Interviewer: What is the target, and where is its site?

Designer: It is an ArsR family transcriptional regulator from Archaeoglobaceae, and the site is a mostly helical surface. All structures here are computed models, so the binding outcomes are predictions rather than measurements.

Interviewer: The target sequence is: MREVIRMFVRDLDLIRFIEGNNGICISDVARRLKMPYSTAYVKVHRLEKAGLLDFEYVSGKKTIKLTETAIELIQALEMIEREKKELKH

The starting minibinder, 76 residues long, is: MSRRERGLELVAEVIELAVRGQSLEILIRALRLAKRWLLGEVSDDEFERRMEAVKRAAERAVREYRREMRRRGIPQ

Predicted complex (target, then binder):
């Protein structure tokens, strides 16, 4: 289960990072995840286009937050993991 | 193997294919369907039918991704 989650989160690793760091900007993403700014820009906007992130302007800064869709997906993953764990008990 | 166990294996397979195919759209479809199934909102029969359709789309996404990587000379 952990391996599957990591494999499918190649584009979603960012979602988990943002879940723990709500309200940061794209430059913070780039710095903290050690990727070029242009890469972070593309990934963040792709996720926003897919409905997984929203932008919010706070004091003139463009900040990032998870959408309800992204939270739903995380919950679904947790349910799947929990169910697989229970079957092995 | 129980029907619940087989269904969870199908979910894992489709998720892995969606990741290999780099398709967030397919991943979202699979996870939403799996959640509704686990909540009892979708019957086992309907879940299997619909998840198999998502699997076929995921397999197409994998083929498209591999074709693009070959075109760019990136090993897979």
């Amino acid at each position: 289960m952990r391996e599957v989650i990591r494999m499918f989160v190649r584009d979603l690793d960012l979602i988990r990072f943002i879940e723990g760091n709500n309200g940061i900007c794209i430059s913070d993403v780039a710095r903290r995840l050690k990727m070029p700014y242009s890469t972070a820009y593309v990934k963040v906007h792709r996720l926003e286009k897919a409905g997984l992130l929203d932008f919010e302007y706070v004091s003139g800064k463009k900040t990032i937050k998870l959408t309800e869709t992204a939270i739903e997906l995380i919950q679904a993953l947790e349910m799947i993991e929990r169910e697989k764990k229970e079957l092995k008990h | 193997m129980s029907r619940r166990e087989r269904g969870l294996e199908l979910v894992a397979e489709v998720i892995e294919l969606a990741v290999r195919g780099q398709s967030l759209e397919i991943l979202i479809r699979a996870l939403r369907l799996a959640k509704r199934w686990l909540l009892g909102e979708v019957s086992d029969d309907e879940f299997e039918r619909r998840m198999e359709a998502v699997k076929r789309a995921a397999e197409r996404a994998v083929r498209e991704y591999r074709r693009e990587m070959r075109r760019r000379g990136i090993p897979q």

How is binding affected by A12G/K35A?

Designer: Very negatively, the models predict. Binder Ala12 grazes target Val4, and binder Lys35 rests on target Ala76 and Met79. The mutant has no reliable pose. Glycine may loosen the first helix and alanine may sacrifice packing, but their effects can't be separated.

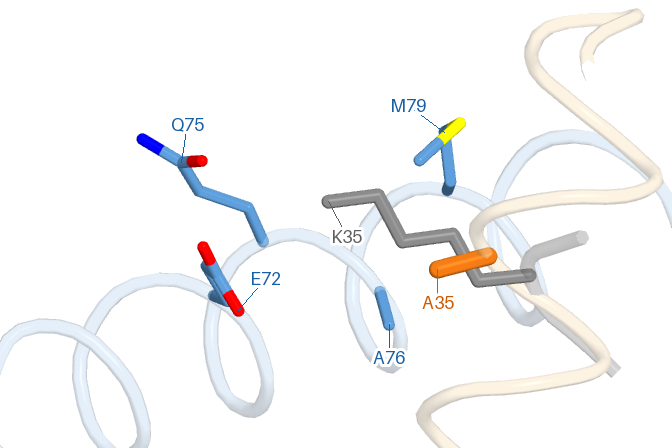
K35A beside target Glu72, Gln75, Ala76 and Met79, with the old side chain gray, the new one orange and target residues blue. These views use one predicted model apiece and draw its polar contacts as dashes; the text goes by what most predictions agree on, which may be fewer bonds.

Interviewer: Does A12D/V19E bring stronger binding than the start?

Designer: Yes, stronger binding is predicted. Binder Asp12 forms a salt bridge with target Lys84, while Glu19 gives up valine's packing on target Met7 and Phe8. The new charge pair plausibly helps, though neither edit is isolated. Both carry forward.

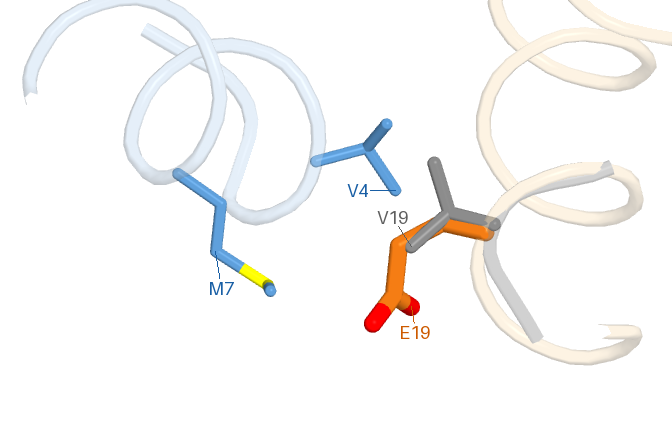
V19E near target Val4 and Met7, with the old binder laid onto the new pose.

Interviewer: What should L24F/L31K do to complex formation?

Designer: It is predicted to be strongly disfavoured. Binder Leu24 contacts target Ala50, and Leu31 meets target Leu73, Ala76 and Leu77, but the mutant can't be placed confidently. Burying lysine's charge there could be costly, as could phenylalanine's bulk.

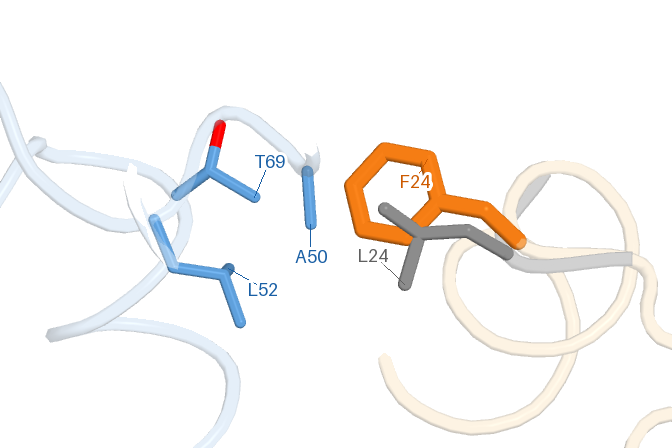
L24F near target Ala50, Leu52 and Thr69, with the mutant laid onto the earlier pose.

Interviewer: Before I order Q22E, does it hurt binding?

Designer: No, it is predicted to help greatly, and it is kept. Gln22, in a binder loop, has no stable partner, whereas Glu22 lies against target Arg2. Binder Glu19 also gains a salt bridge to target Arg10. Negative charge seems to suit this arginine-rich stretch.

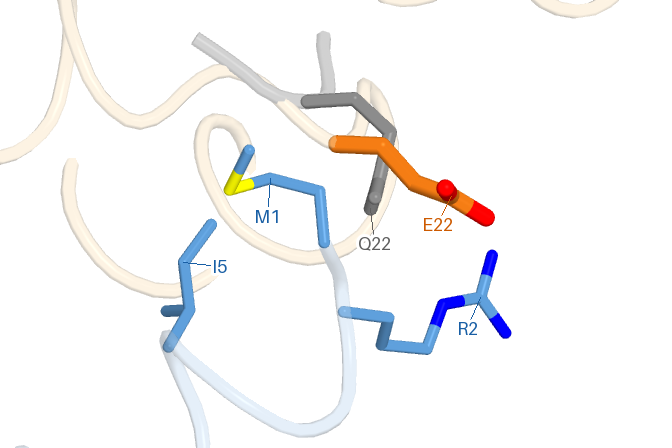
Q22E beside target Met1, Arg2 and Ile5.

Interviewer: Does E19M/E64I improve binding?

Designer: No, predicted binding worsens. Binder Met19 touches target Ile5, Val9 and Arg10 but lacks glutamate's salt bridges to Arg6 and Arg10, a likely cost. Position 64, in the binder's third helix, has no lasting target contact either way.

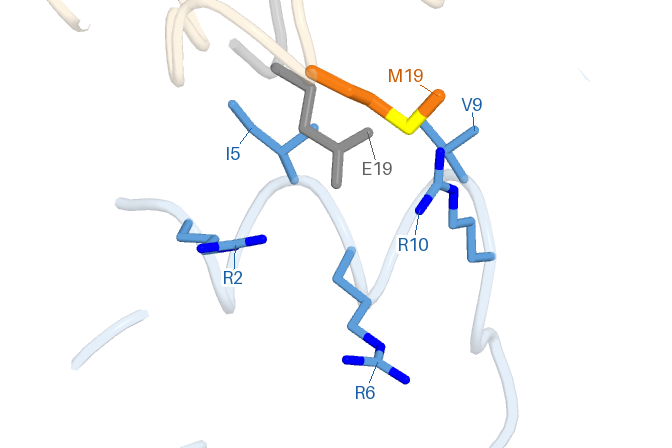
E19M among target Arg2, Ile5, Arg6, Val9 and Arg10.

Interviewer: Does R4K/D12W outperform the best design so far?

Designer: No, they are predicted to perform alike, so neither edit stays. Binder Lys4 keeps arginine's salt bridge to target Glu83 but loses touch with Leu87. Binder Trp12 trades the bridge to target Lys84 for packing against Leu77, Ile80 and Glu81, which may compensate.

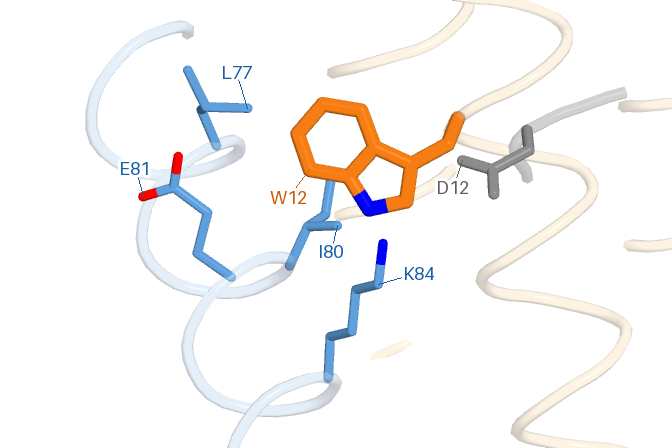
D12W beside target Leu77, Ile80, Glu81 and Lys84.

Interviewer: How does E16Q/L27W affect binding?

Designer: Negatively, in the models. Binder position 16 has no steady partner before or after. Position 27, in the second helix, moves from target Ile5 to Leu12, Leu73 and Leu77. The pose shifts, perhaps to fit the large ring, and binder Glu19 loses its bridge to target Arg10.

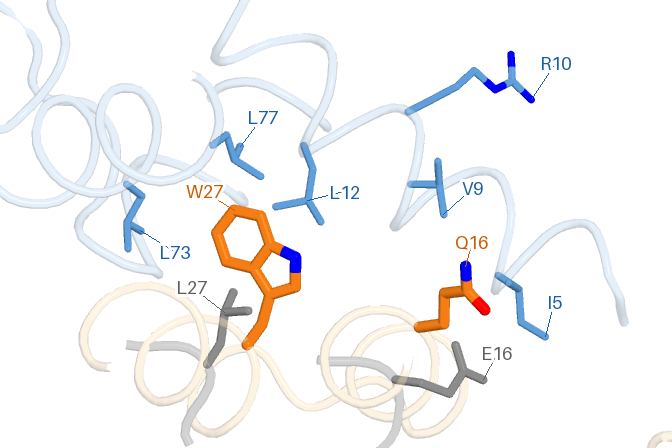
L27W and E16Q with target Ile5, Arg10, Leu12, Leu73 and Leu77.

Interviewer: Does E19M alone strengthen binding?

Designer: No, predicted binding weakens. Binder position 19 again exchanges salt bridges to target Arg6 and Arg10 for packing alone. With the edit isolated, this suggests that charge is worth more than a nonpolar chain beside these arginines.

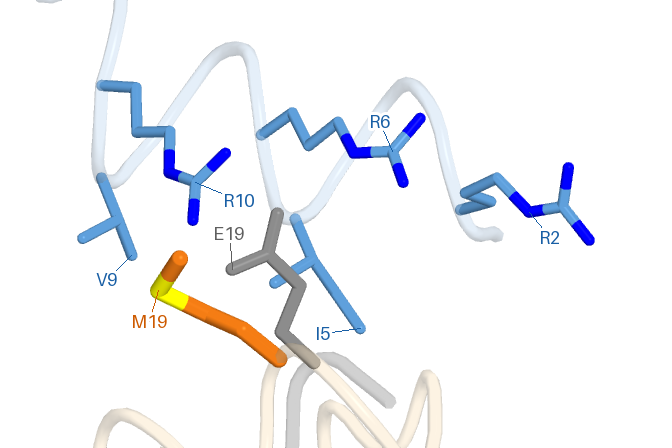
E19M with target Ile5, Arg6, Val9 and Arg10.

Interviewer: What do you predict for complex formation with I28T/L31V?

Designer: It should be strongly disfavoured. Binder Thr28 keeps target Leu73 but loses Thr69, while binder Val31 leaves target Leu73 and meets Ala76, Leu77 and Ile80. Binder Glu19's bridge to target Arg10 also goes. Shortening two neighbours on one helix face may loosen the hydrophobic fit.

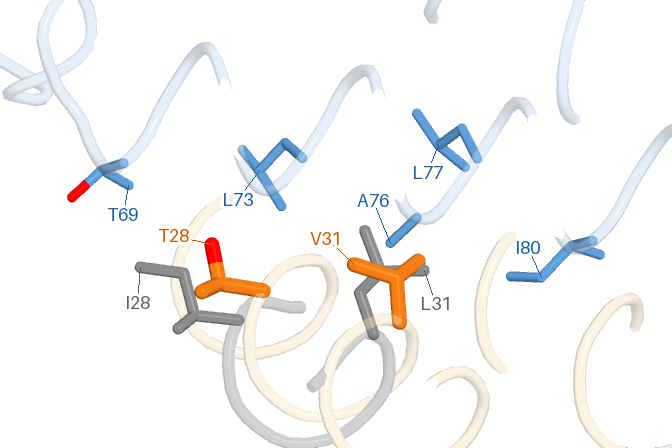
I28T and L31V against target Thr69, Leu73, Ala76, Leu77 and Ile80.

Interviewer: If I order L31V by itself, does binding suffer?

Designer: Yes, it is expected to, though less than with the pair. Binder Val31 retains target Leu73 and Leu77 and adds Ala76 and Ile80, but binder Lys35 loses a hydrogen bond to target Gln75. Touching more residues needn't mean fitting better: short, branched valine may suit this helical position poorly.

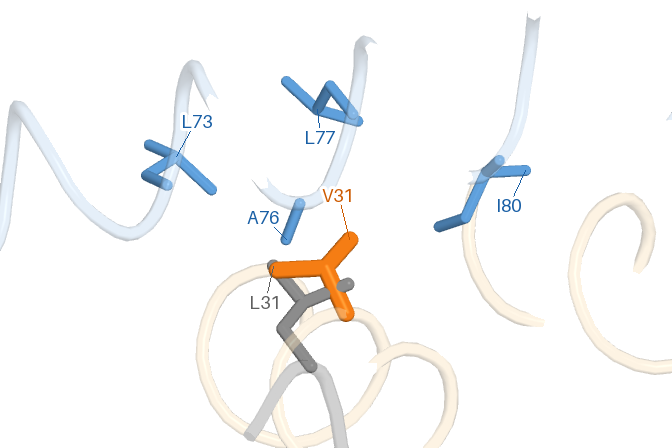
L31V against target Leu73, Ala76, Leu77 and Ile80.

Interviewer: Is binding improved by S23L/L31Y?

Designer: No, it is predicted to be far worse. Binder loop position 23 only brushes target Ile5 either way. Binder Tyr31 adds target Ala76 and Ile80, but binder Arg4 loses target Leu87, and Glu19 its bridge to target Arg10. The large ring may disturb how the helices sit, though it isn't tested alone.

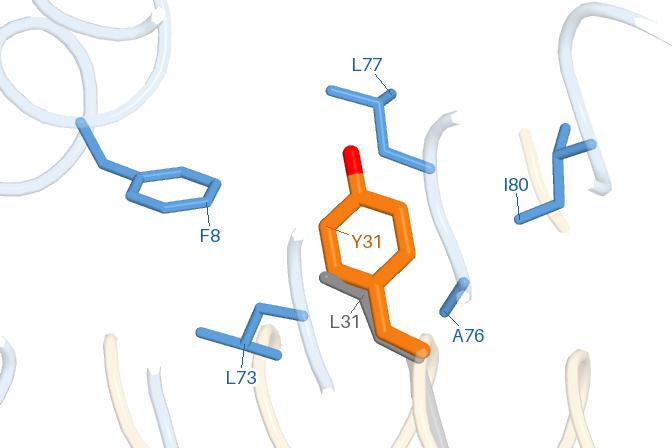
L31Y among target Phe8, Leu73, Ala76, Leu77 and Ile80.

Interviewer: Does the E52R mutant outperform the best design so far?

Designer: No, it is predicted to underperform badly. Neither side chain, on the binder's third helix, holds a target contact. Binder Leu24 loses touch with target Leu52, but the contacts don't explain so large a drop.

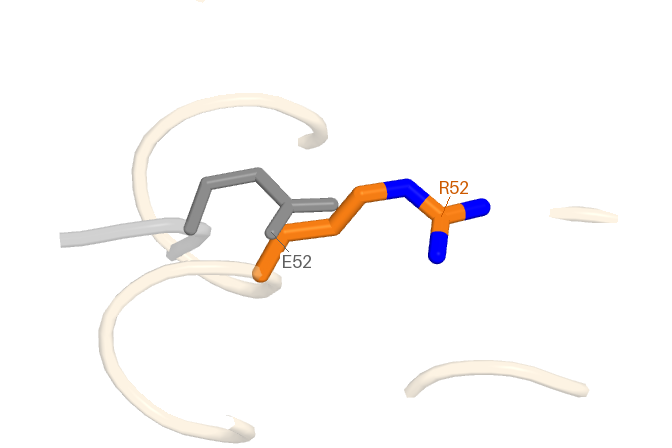
E52R, with no target residue close enough to draw.

Interviewer: How is binding affected by G7K/L24P?

Designer: Positively, the models predict, and both edits carry forward. Binder position 7 has no steady partner either way. Where binder Leu24 meets target Ala50 and Leu52, Pro24 nestles against Arg46, Leu47 and Ala50. Binder Glu22 gains a salt bridge to target Lys43, and Glu19 a hydrogen bond to target Asp11's backbone. Proline often suits the start of a helix, as it may here, but it can't take sole credit.

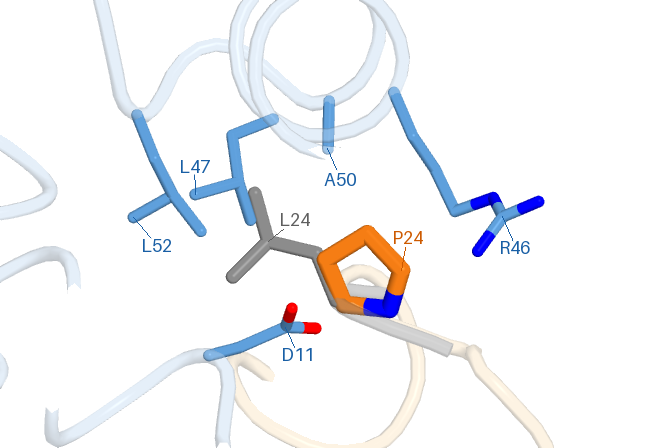
L24P near target Arg46, Leu47, Ala50 and Leu52, with the old binder laid onto the new pose.

Interviewer: Does L31H bring stronger binding?

Designer: No, predicted binding about matches the best design so far, so leucine stays. Binder His31 keeps the same target partners, Leu12, Leu73, Ala76 and Leu77. Histidine can be uncharged and is near leucine's size, which may explain the tolerance.

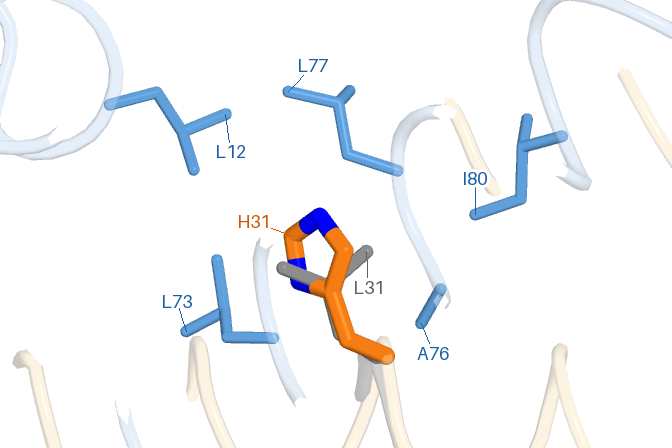
L31H among target Leu12, Leu73, Ala76, Leu77 and Ile80.

Interviewer: What is the outlook for complex formation with P24Y/P75E?

Designer: It is predicted to be strongly disfavoured. Binder Tyr24 loses target Arg46, adds Phe8 and Leu52, and hydrogen-bonds to Asp11, while binder Glu19 loses its hold on that residue's backbone. Binder loop position 75 stays off the interface. Tyrosine's bulk may upset the neighbouring contacts, but the edits aren't separated.

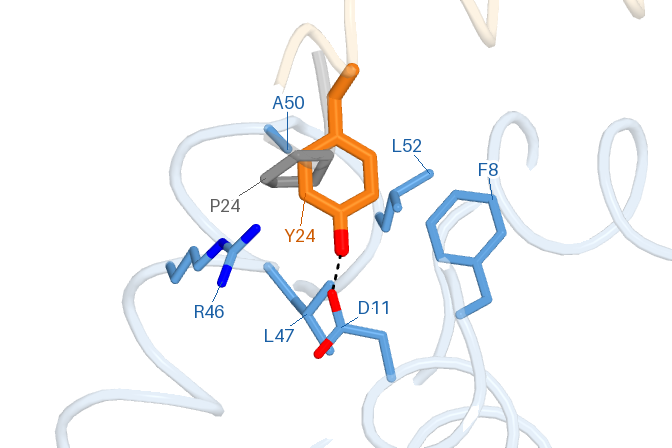
P24Y among target Phe8, Asp11, Arg46, Leu47, Ala50 and Leu52.

Interviewer: Before L39M goes on the order sheet, does it hurt binding?

Designer: No, it is predicted to be essentially neutral, and leucine stays. Binder Leu39 rests on target Met79, which methionine only skims, so this contact seems to matter little.

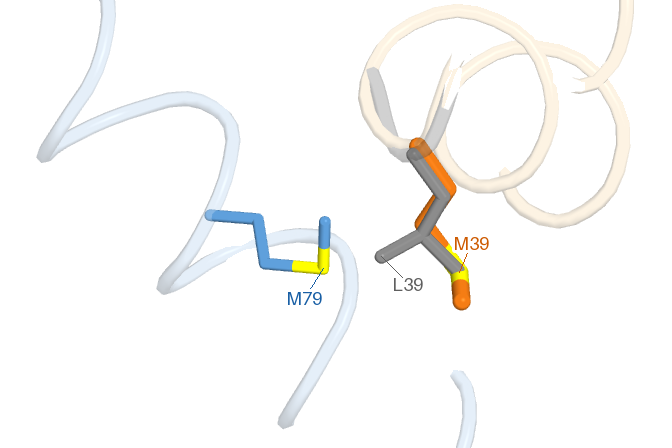
L39M beside target Met79.

Interviewer: Which design is best overall?

Designer: The one carrying G7K/A12D/V19E/Q22E/L24P, predicted to bind far better than the start, with a confidently modelled interface: MSRRERKLELVDEVIELAERGESPEILIRALRLAKRWLLGEVSDDEFERRMEAVKRAAERAVREYRREMRRRGIPQ

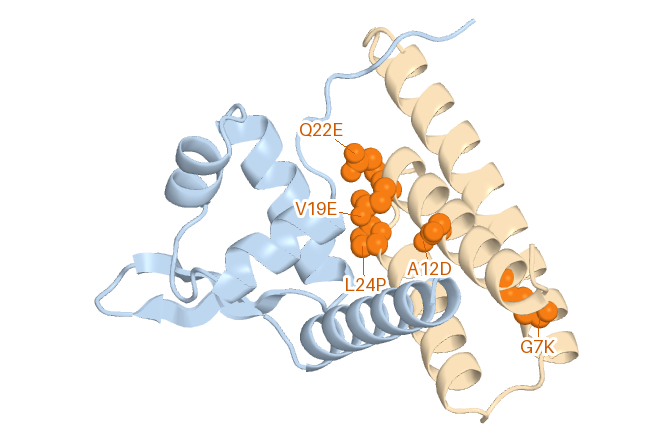
The whole final complex, target pale blue and binder pale orange, with side chains that differ from the start as orange spheres.

Interviewer: What does this target want from a binder?

Designer: The predictions favour a hydrophobic centre flanked by matched charges. Binder Leu27, Ile28, Leu31 and Leu38 cover target Leu12, Leu52, Leu73, Leu77 and Ile80, with binder Lys35 lying across target Ala76 and Met79. Binder position 31 suits leucine or histidine, and compact proline fits at 24.

Around that centre, binder Arg4, Asp12 and Arg32 pair with target Glu83, Lys84 and Glu72, respectively, although lysine at 4 with tryptophan at 12 does about as well. Glutamate is favoured at binder positions 19 and 22, the first ending up on the backbone of target Asp11 and Leu12, the second bridging to target Lys43 and Arg46.

The predictions argue against methionine at binder position 19, valine at 31 and arginine at 52, even though 52 lies off the interface. Less certainly, because those edits come in pairs, they disfavour large rings at 24, 27 and 31, lysine at 31, and trimming the side chains at 12, 28 and 35.